Q: The target is a TIGR04076 family protein from a Candidatus Bathyarchaeota archaeon: MVYKLIGRVIDVRGKCHAGHRVGEQIDLTVFDEDNPVRGIDLCPFFLNNLFPYLCVLQFEGRFPWESESNVFVTSCPDVENRVTIRVERVEKIVTSP

The starting nanobody, numbered sequentially along its chain, is: QVQLQESGGGLVQAGGSLRLSCAASGSSLSIYVGGWYRQAPGKQRELVAHSSSEGITYYADSVKGRFTISRDNAKNTVYLQMNSLKPEDTAVYYCNAIYDLGGGRYAEYWGQGTQVTVSS

The predicted pose of the binder on its target:
């Protein structure tokens, strides 16, 4: 099963120096055999802290403190300009708006 | 355990208005990010609006100018005022609440949904 990871910025405290804004949707997929991943459009400091959790989510892992297996919410390390993101694992089979 | 209870759904004529409410219970914490999603039959669930405790809001393009999210933190309640309703707004509307547990941890809860039907 190949998954996409879709992040949505749900809160920004202060001003994100990487320009992230509430409502922004970001493709956080870290592995895709059909479309090789060479970069992710996320603040590099946030990505560095988030990457291990993206890998867990990407490869069908689960977080024991989360009630749902396909969602993970977290915030970046910048306490003054804190970005909070909701990451959802979705199946790559069919997506319709 | 947190429970979210939606109310205010129903049948309304096109051009009409409804106000949805979502009351949260079961936690001493305030809602960090509260929001509304909707799902029409055969379609994927979509975000309608959300609001942070600091008052920052987001609206889907399809509802901007017609819908207003608001919140009463003292009552742990999130509202969605829906004006100028259209038949395409017909859906089950779900309340969503995200809590900040501290230590970089968050908890997300969903209501059971309330039906909104807009007839032409």
């Amino acid at each position: 099963m190949v998954y996409k990871l879709i992040g949505r910025v749900i809160d920004v405290r202060g001003k994100c120096h990487a320009g992230h804004r509430v409502g922004e949707q970001i493709d956080l997929t870290v592995f895709d055999e059909d479309n090789p991943v060479r970069g992710i459009d996320l603040c590099p400091f946030f990505l560095n802290n988030l990457f291990p959790y993206l890998c867990v989510l990407q490869f069908e892992g689960r977080f024991p403190w989360e009630s749902e297996s396909n969602v993970f919410v977290t915030s970046c390390p910048d306490v003054e300009n804190r970005v909070t993101i909701r990451v959802e694992r979705v199946e790559k089979i069919v997506t319709s708006p | 355990q947190v429970q979210l209870q939606e109310s205010g759904g129903g049948l309304v004529q096109a051009g009409g208005s409804l106000r949805l409410s979502c009351a949260a219970s079961g936690s001493s914490l305030s809602i960090y990010v509260g929001g509304w999603y909707r799902q029409a039959p055969g379609k994927q669930r979509e975000l309608v609006a959300h609001s942070s405790s600091e008052g920052i809001t987001y609206y889907a393009d399809s509802v901007k100018g017609r819908f207003t999210i608001s919140r009463d933190n003292a009552k742990n309640t999130v509202y969605l005022q829906m004006n100028s309703l259209k038949p395409e707004d017909t859906a089950v509307y779900y309340c969503n609440a995200i809590y900040d547990l501290g230590g970089g941890r968050y908890a997300e809860y969903w209501g059971q949904g309330t039906q909104v039907t807009v007839s032409s």

A: Every structure here, and every verdict on binding, is computed rather than measured.

Q: Does the mutant with threonine in place of Ile56 and asparagine in place of Tyr58 hold the target more tightly?

A: Seemingly not; its predicted grip stays similar. In the binder's CDR2 loop, Thr56 keeps isoleucine's contact with target Val22, while Asn58 loses Val22 but still meets target Gly23. This pair of smaller, polar side chains seems tolerated. The start remains the best design so far.

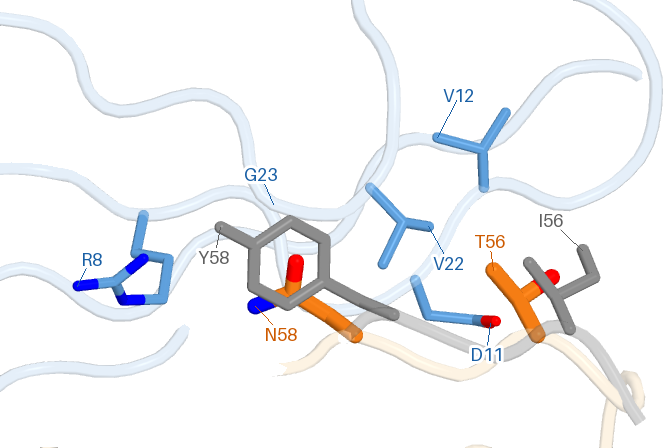
Threonine in place of Ile56 and asparagine in place of Tyr58, with old side chains gray, new ones orange and target residues, including Val22 and Gly23, blue. Each close-up shows one of several predicted models, with close polar atoms joined by dashes; the discussion ignores those that don't recur across predictions.

Q: Does the binder gain or lose affinity with tyrosine in place of Val33 and leucine in place of Ile56?

A: It is predicted to lose a great deal. Tyr33, in CDR1, still rests on target Ile10, and Leu56 on target Val22. These preserved contacts don't explain the loss, and neither change can be singled out.

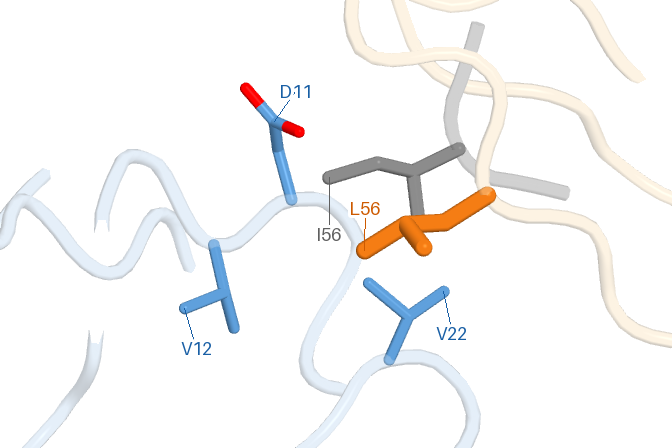
Leucine in place of Ile56, with target Asp11, Val12 and Val22.

Q: Is glutamate in place of Gly104 worth synthesizing for tighter binding?

A: Probably not; predicted binding looks unchanged. This CDR3 glycine only grazes target Val73 and Thr74. Glutamate adds a backbone hydrogen bond to Thr74, but its charge finds no partner, which may be why little is gained.

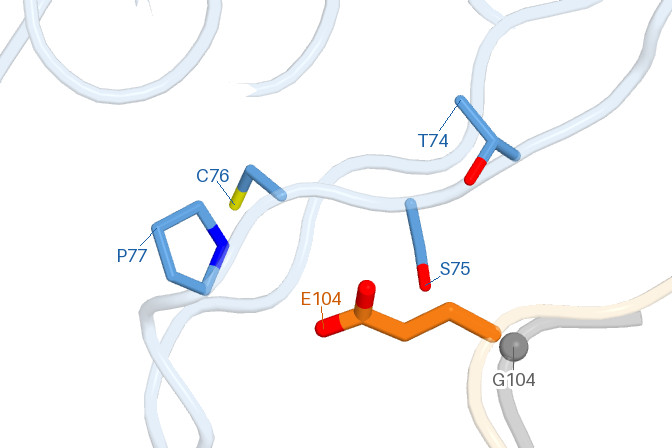
Glutamate in place of Gly104, with target Thr74, Ser75 and Pro77.

Q: Tell me whether arginine in place of Ser52, with leucine in place of Tyr58, affects binding.

A: It seems to: predicted binding weakens sharply. Ser52 in CDR2 hydrogen-bonds to target Asp11, and Tyr58 lies against target Val22 and Gly23. The mutant cannot be placed reliably on the target, so its contacts are unknown.

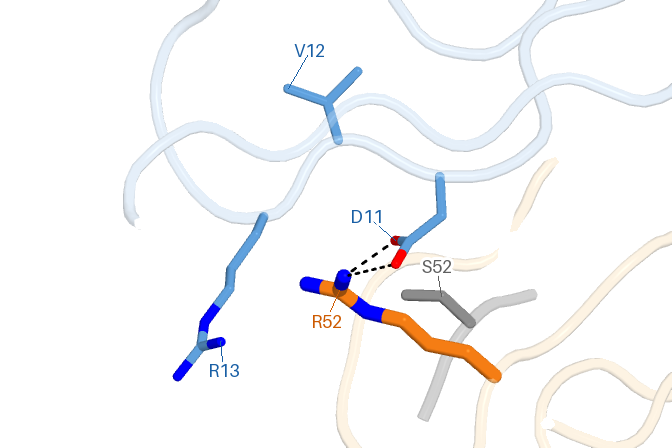
Arginine in place of Ser52, with target Asp11, Val12 and Arg13.

Q: Do glutamine in place of Tyr32 and arginine in place of Glu108 leave affinity intact?

A: No, predicted affinity drops steeply, and no dependable complex emerges. Tyr32 in CDR1 hydrogen-bonds to target Asp11, Arg82 and Thr84, while Glu108 in CDR3 forms a salt bridge with target Arg86. Losing the ring or setting arginine against arginine could each do harm.

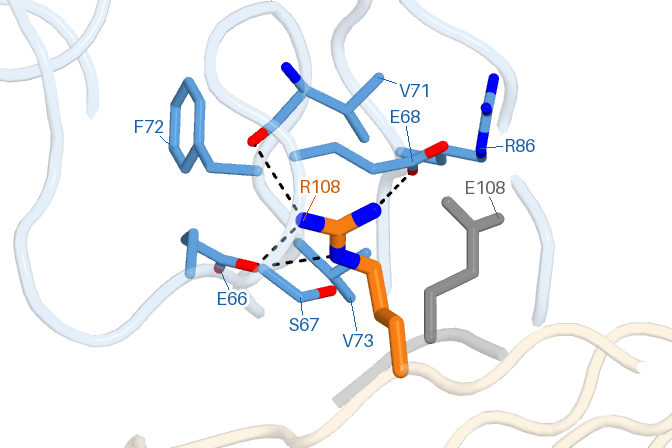
Arginine in place of Glu108, with target Glu68, Val71 and Arg86.

Q: Does arginine in place of Tyr58 tighten the hold?

A: Seemingly not; the modelled grip loosens. Arginine keeps target Gly23 but loses Val22. Elsewhere, binder His50 leaves target Ile10, and binder Arg45 loses its salt bridge to target Glu88. A positive charge is plausibly unwelcome so near target Arg8.

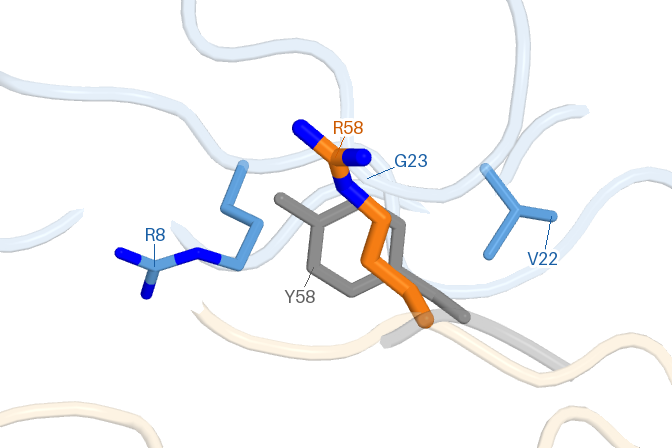
Arginine in place of Tyr58, with target Arg8, Val22 and Gly23.

Q: Is affinity gained or lost with arginine in place of Ser52 alone?

A: Much is predicted to be lost, and again the binding arrangement is uncertain. This change alone is enough to upset the complex. Although arginine could in principle pair with target Asp11, it is probably too long for the space serine occupies.

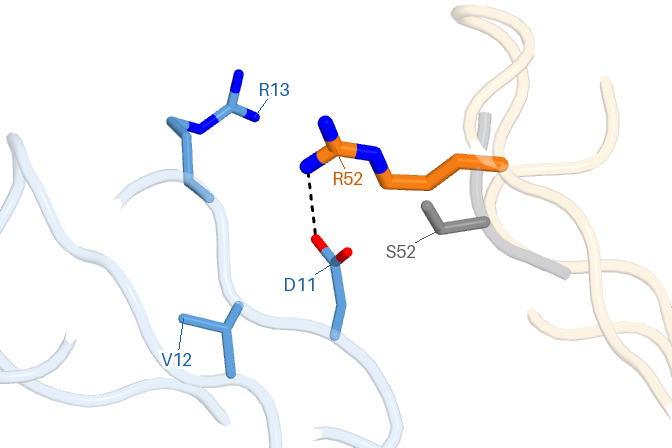
Arginine in place of Ser52, with target Asp11 and Arg13.

Q: Would glutamine in place of Glu108 be worth making?

A: No, it is expected to bind worse. Glutamine touches target Val71 and makes a backbone hydrogen bond to target Ser67, but the salt bridge with target Arg86 becomes a neutral hydrogen bond. That charge pairing apparently outweighs the drawback of sitting near target Glu68, another acid.

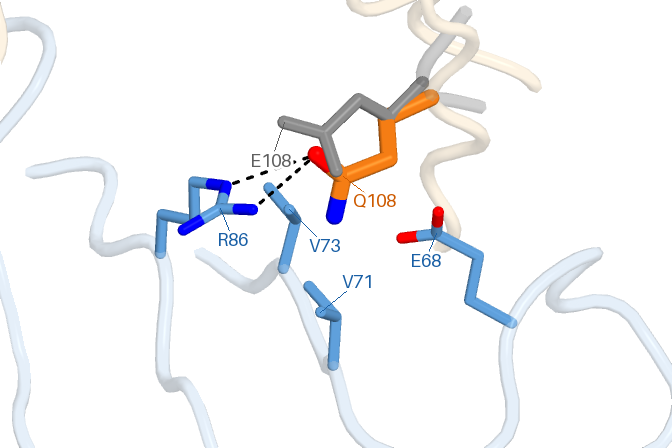
Glutamine in place of Glu108, with target Glu68, Val71 and Arg86.

Q: Does valine in place of Ser52 affect binding?

A: It seems to: predicted binding weakens. Valine still presses against target Asp11 but has no hydroxyl to bond with it, and a new hydrogen bond from binder His50 to target Ile10's backbone doesn't compensate. Taken with arginine, this suggests the site prefers something small and polar.

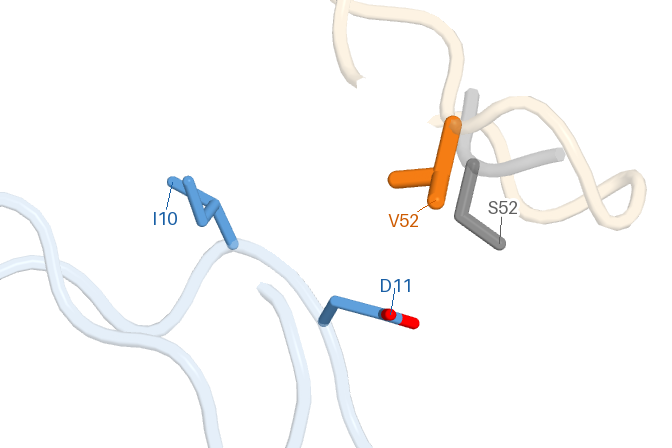
Valine in place of Ser52, with target Ile10 and Asp11.

Q: Does affinity survive arginine in place of Ile98?

A: Not fully; predicted affinity drops. This CDR3 position keeps its contact with target Val73 and gains a salt bridge to target Glu66. However, its charge now lies near target Arg86, and binder Glu108 no longer nestles against that residue. Repulsion may outweigh the new pairing.

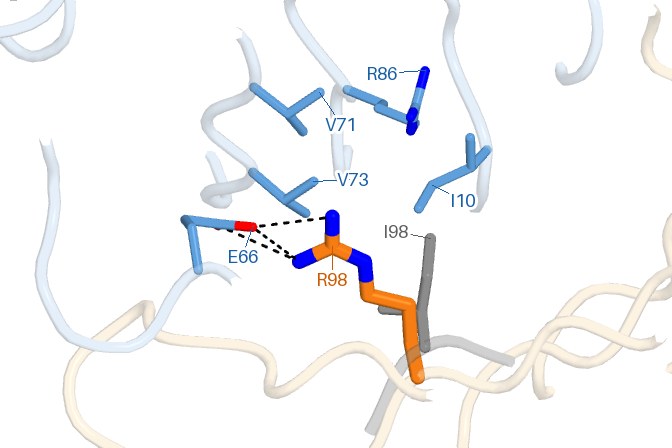
Arginine in place of Ile98, with target Glu66, Val73 and Arg86.

Q: Is the grip tighter with alanine in place of Tyr32 and arginine in place of Ser52?

A: Seemingly not; the predicted grip is far looser, with no trustworthy structure. Both original residues hydrogen-bond to target Asp11, which alanine's side chain cannot do. Since Arg52 is so damaging by itself, alanine's share is unknown.

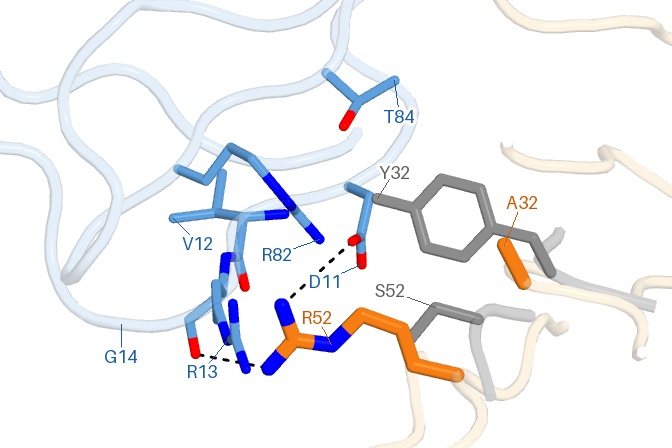
Alanine in place of Tyr32 and arginine in place of Ser52, with target Asp11, Arg82 and Thr84.

Q: Does glutamate in place of Tyr106 raise or lower affinity?

A: It lowers predicted affinity greatly, leaving the complex poorly defined. Tyr106 in CDR3 spreads over target Val73, Thr74, Ser75 and Thr84, and hydrogen-bonds to Ser75. A smaller, charged side chain probably cannot cover this uncharged strand surface as a ring does.

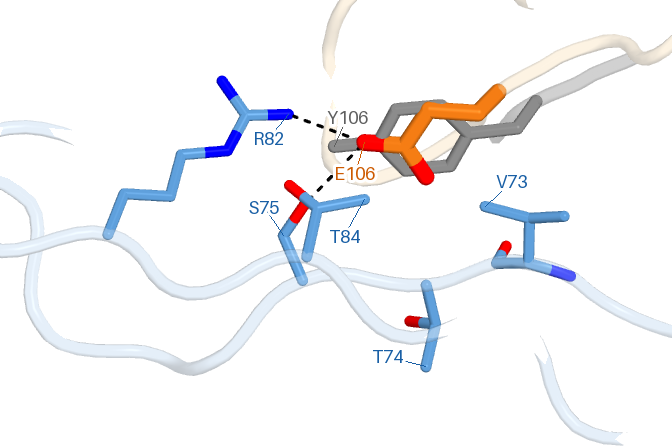
Glutamate in place of Tyr106, with target Val73, Thr74, Ser75 and Thr84.

Q: Is a mutant with serine in place of Thr57 and histidine in place of Ile98 worth synthesizing?

A: Probably not; computed binding is about the same. Thr57 in CDR2 only brushes target Val22, and serine makes no lasting contact. His98 keeps target Val73 and reaches Ile10. Binder Ser52 loses its hydrogen bond to target Asp11 while binder Ser53 gains a backbone one, so gains and losses may cancel.

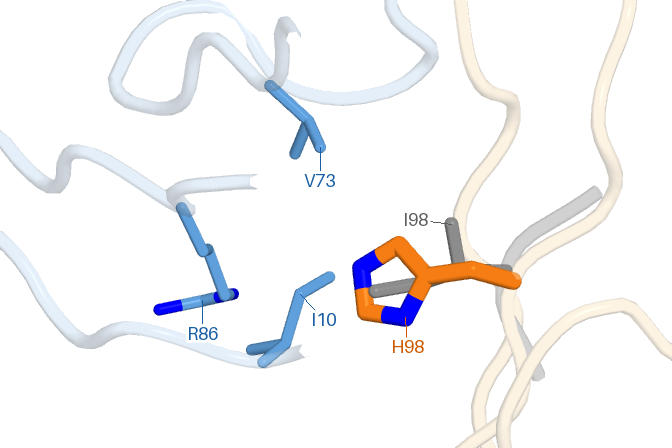
Histidine in place of Ile98, with target Ile10, Val73 and Arg86.

Q: Tell me whether glycine in place of Glu54 and valine in place of Ile98 affect binding.

A: They don't appear to, in the prediction. Position 54 in CDR2 has no stable contact either way, and Val98 trades target Val73 for Ile10. One hydrophobic contact seems to stand in for another.

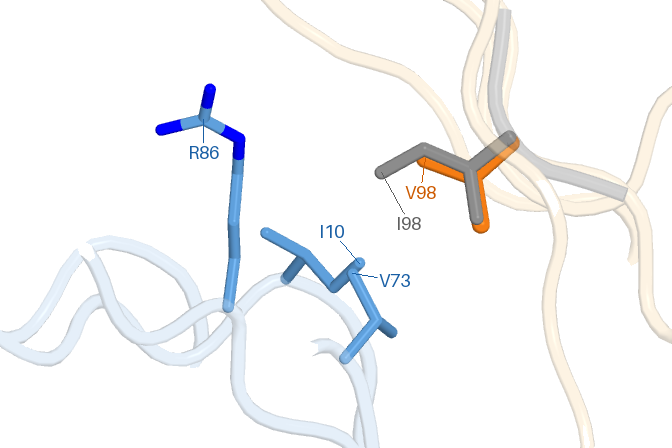
Valine in place of Ile98, with target Ile10 and Val73.

Q: Is affinity intact with aspartate in place of Tyr58 and threonine in place of Tyr106?

A: No, predicted affinity falls. Asp58 forms a salt bridge with target Arg8 and keeps Val22. Thr106 touches target Val73 and hydrogen-bonds to its backbone, but gives up Thr74, Ser75 and Thr84. That shrunken footprint is a plausible cause, though the pair doesn't isolate it.

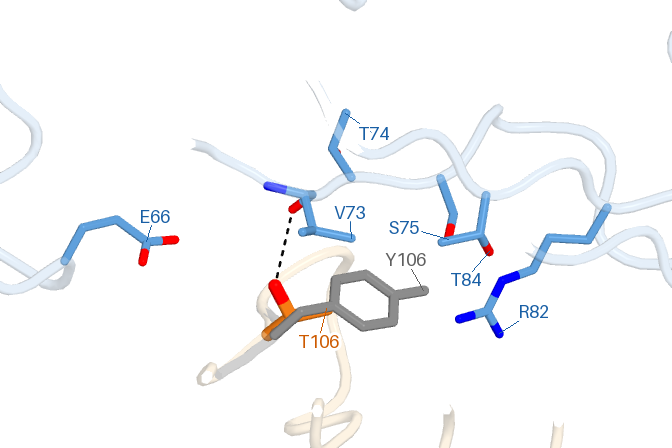
Threonine in place of Tyr106, with target Val73, Thr74, Ser75 and Thr84.

Q: Does the binder hold on better with leucine in place of Gly104 and threonine in place of Tyr106?

A: Seemingly not; its predicted hold is much weaker, and where it sits is unclear. Glycine contributes little contact, whereas the tyrosine covers target Val73 to Ser75. Every mutant lacking that ring has fared worse, although leucine may add harm of its own.

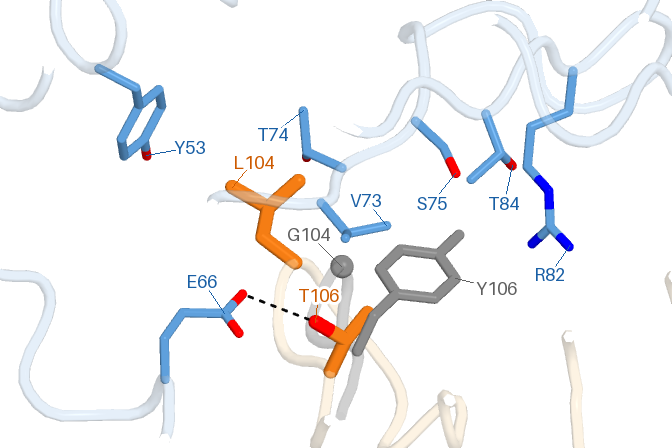
Leucine in place of Gly104 and threonine in place of Tyr106, with target Val73, Thr74 and Ser75.

Q: Does tryptophan in place of Tyr32 gain or lose affinity?

A: Neither, by the prediction. Tryptophan still lies against target Asp11 and Thr84 but loses tyrosine's hydrogen bonds to them and to Arg82, while neighbouring contacts rearrange. Aromatic coverage may matter more here than those bonds. The best design so far is still the start.

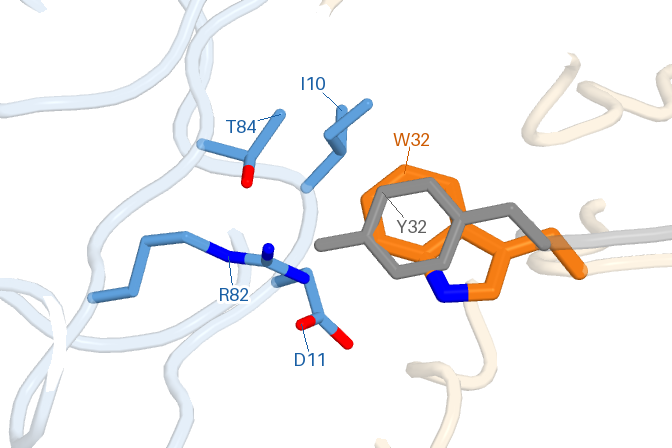
Tryptophan in place of Tyr32, with target Asp11, Arg82 and Thr84.

Q: Are alanine in place of Thr57 and arginine in place of Gly104 worth making together?

A: Yes, likely so; predicted binding improves. Ala57 has no steady contact. Arg104 reaches well beyond glycine, hydrogen-bonding to target Asn49 and the backbone of Ser75 and resting against Pro77. Binder Ser53 also takes over from Ser52 in bonding to target Asp11. Arginine's long reach and hydrogen-bond donors offer a likely explanation, though it is never tried alone. Both changes carry forward into the new best design so far.

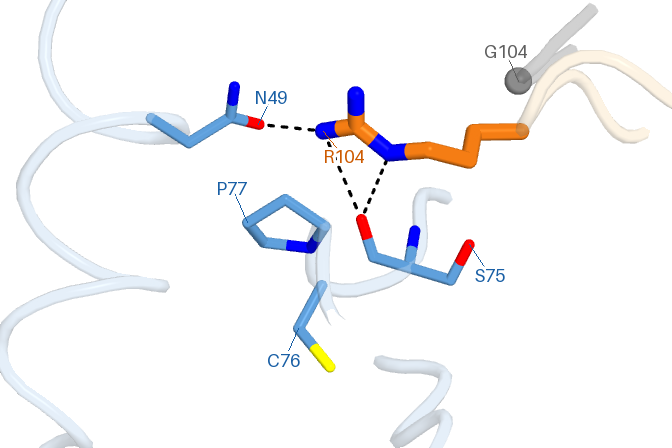
Arginine in place of Gly104, with target Asn49, Ser75 and Pro77.

Q: On that design, does aspartate in place of Tyr58 affect binding?

A: It seems to: predicted binding improves. Here Tyr58 hydrogen-bonds to target Arg8 and touches it and Gly23. Aspartate keeps Gly23 and makes a salt bridge with Arg8. Charge complementarity would explain both this gain and arginine's loss at this position, and suggests Thr106 was the liability in the earlier pairing. The change is kept.

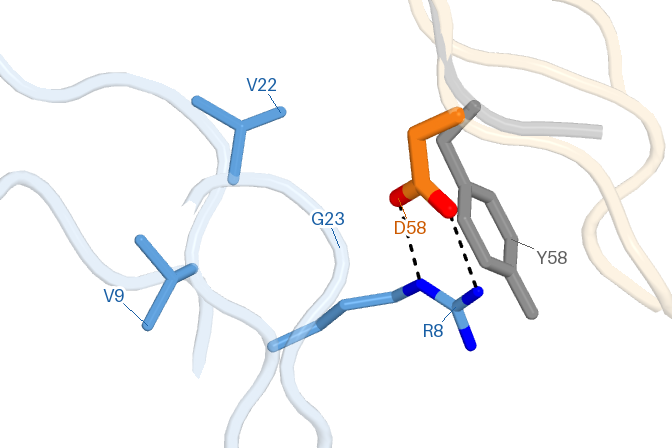
Aspartate in place of Tyr58, with target Arg8, Val22 and Gly23.

Q: Which design is best overall?

A: The one with alanine in place of Thr57, aspartate in place of Tyr58 and arginine in place of Gly104. It is predicted to bind far better than the start, with moderate confidence in the modelled interface.

Its sequence is: QVQLQESGGGLVQAGGSLRLSCAASGSSLSIYVGGWYRQAPGKQRELVAHSSSEGIADYADSVKGRFTISRDNAKNTVYLQMNSLKPEDTAVYYCNAIYDLGGRRYAEYWGQGTQVTVSS

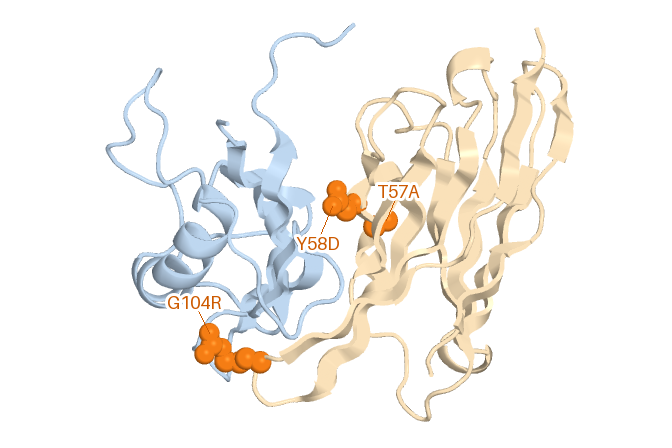
The whole final complex, with the target pale blue, the binder pale orange and side chains that differ from the start as orange spheres.

Q: What does this target want from a binder?

A: The predictions favor aromatic rings against its strands: tyrosine at binder position 106, over target Val73 to Ser75 and Thr84, and tyrosine or tryptophan at 32, against target Asp11 and Thr84. They favor acids facing its arginines, with binder Asp58 at Arg8 and Glu108 at Arg86; binder Asp100 also pairs with Arg82, though it is never varied. Position 52 suits a small serine, and 98 a modest, uncharged side chain near target Ile10 and Val73. Arginine at 104, alongside Ala57, appears to extend the interface to target Asn49 and Pro77.

The predictions argue against arginine at 52, 58 or 98, valine at 52, removing the charge at 108, combining Tyr33 with Leu56, and giving up the ring at 106.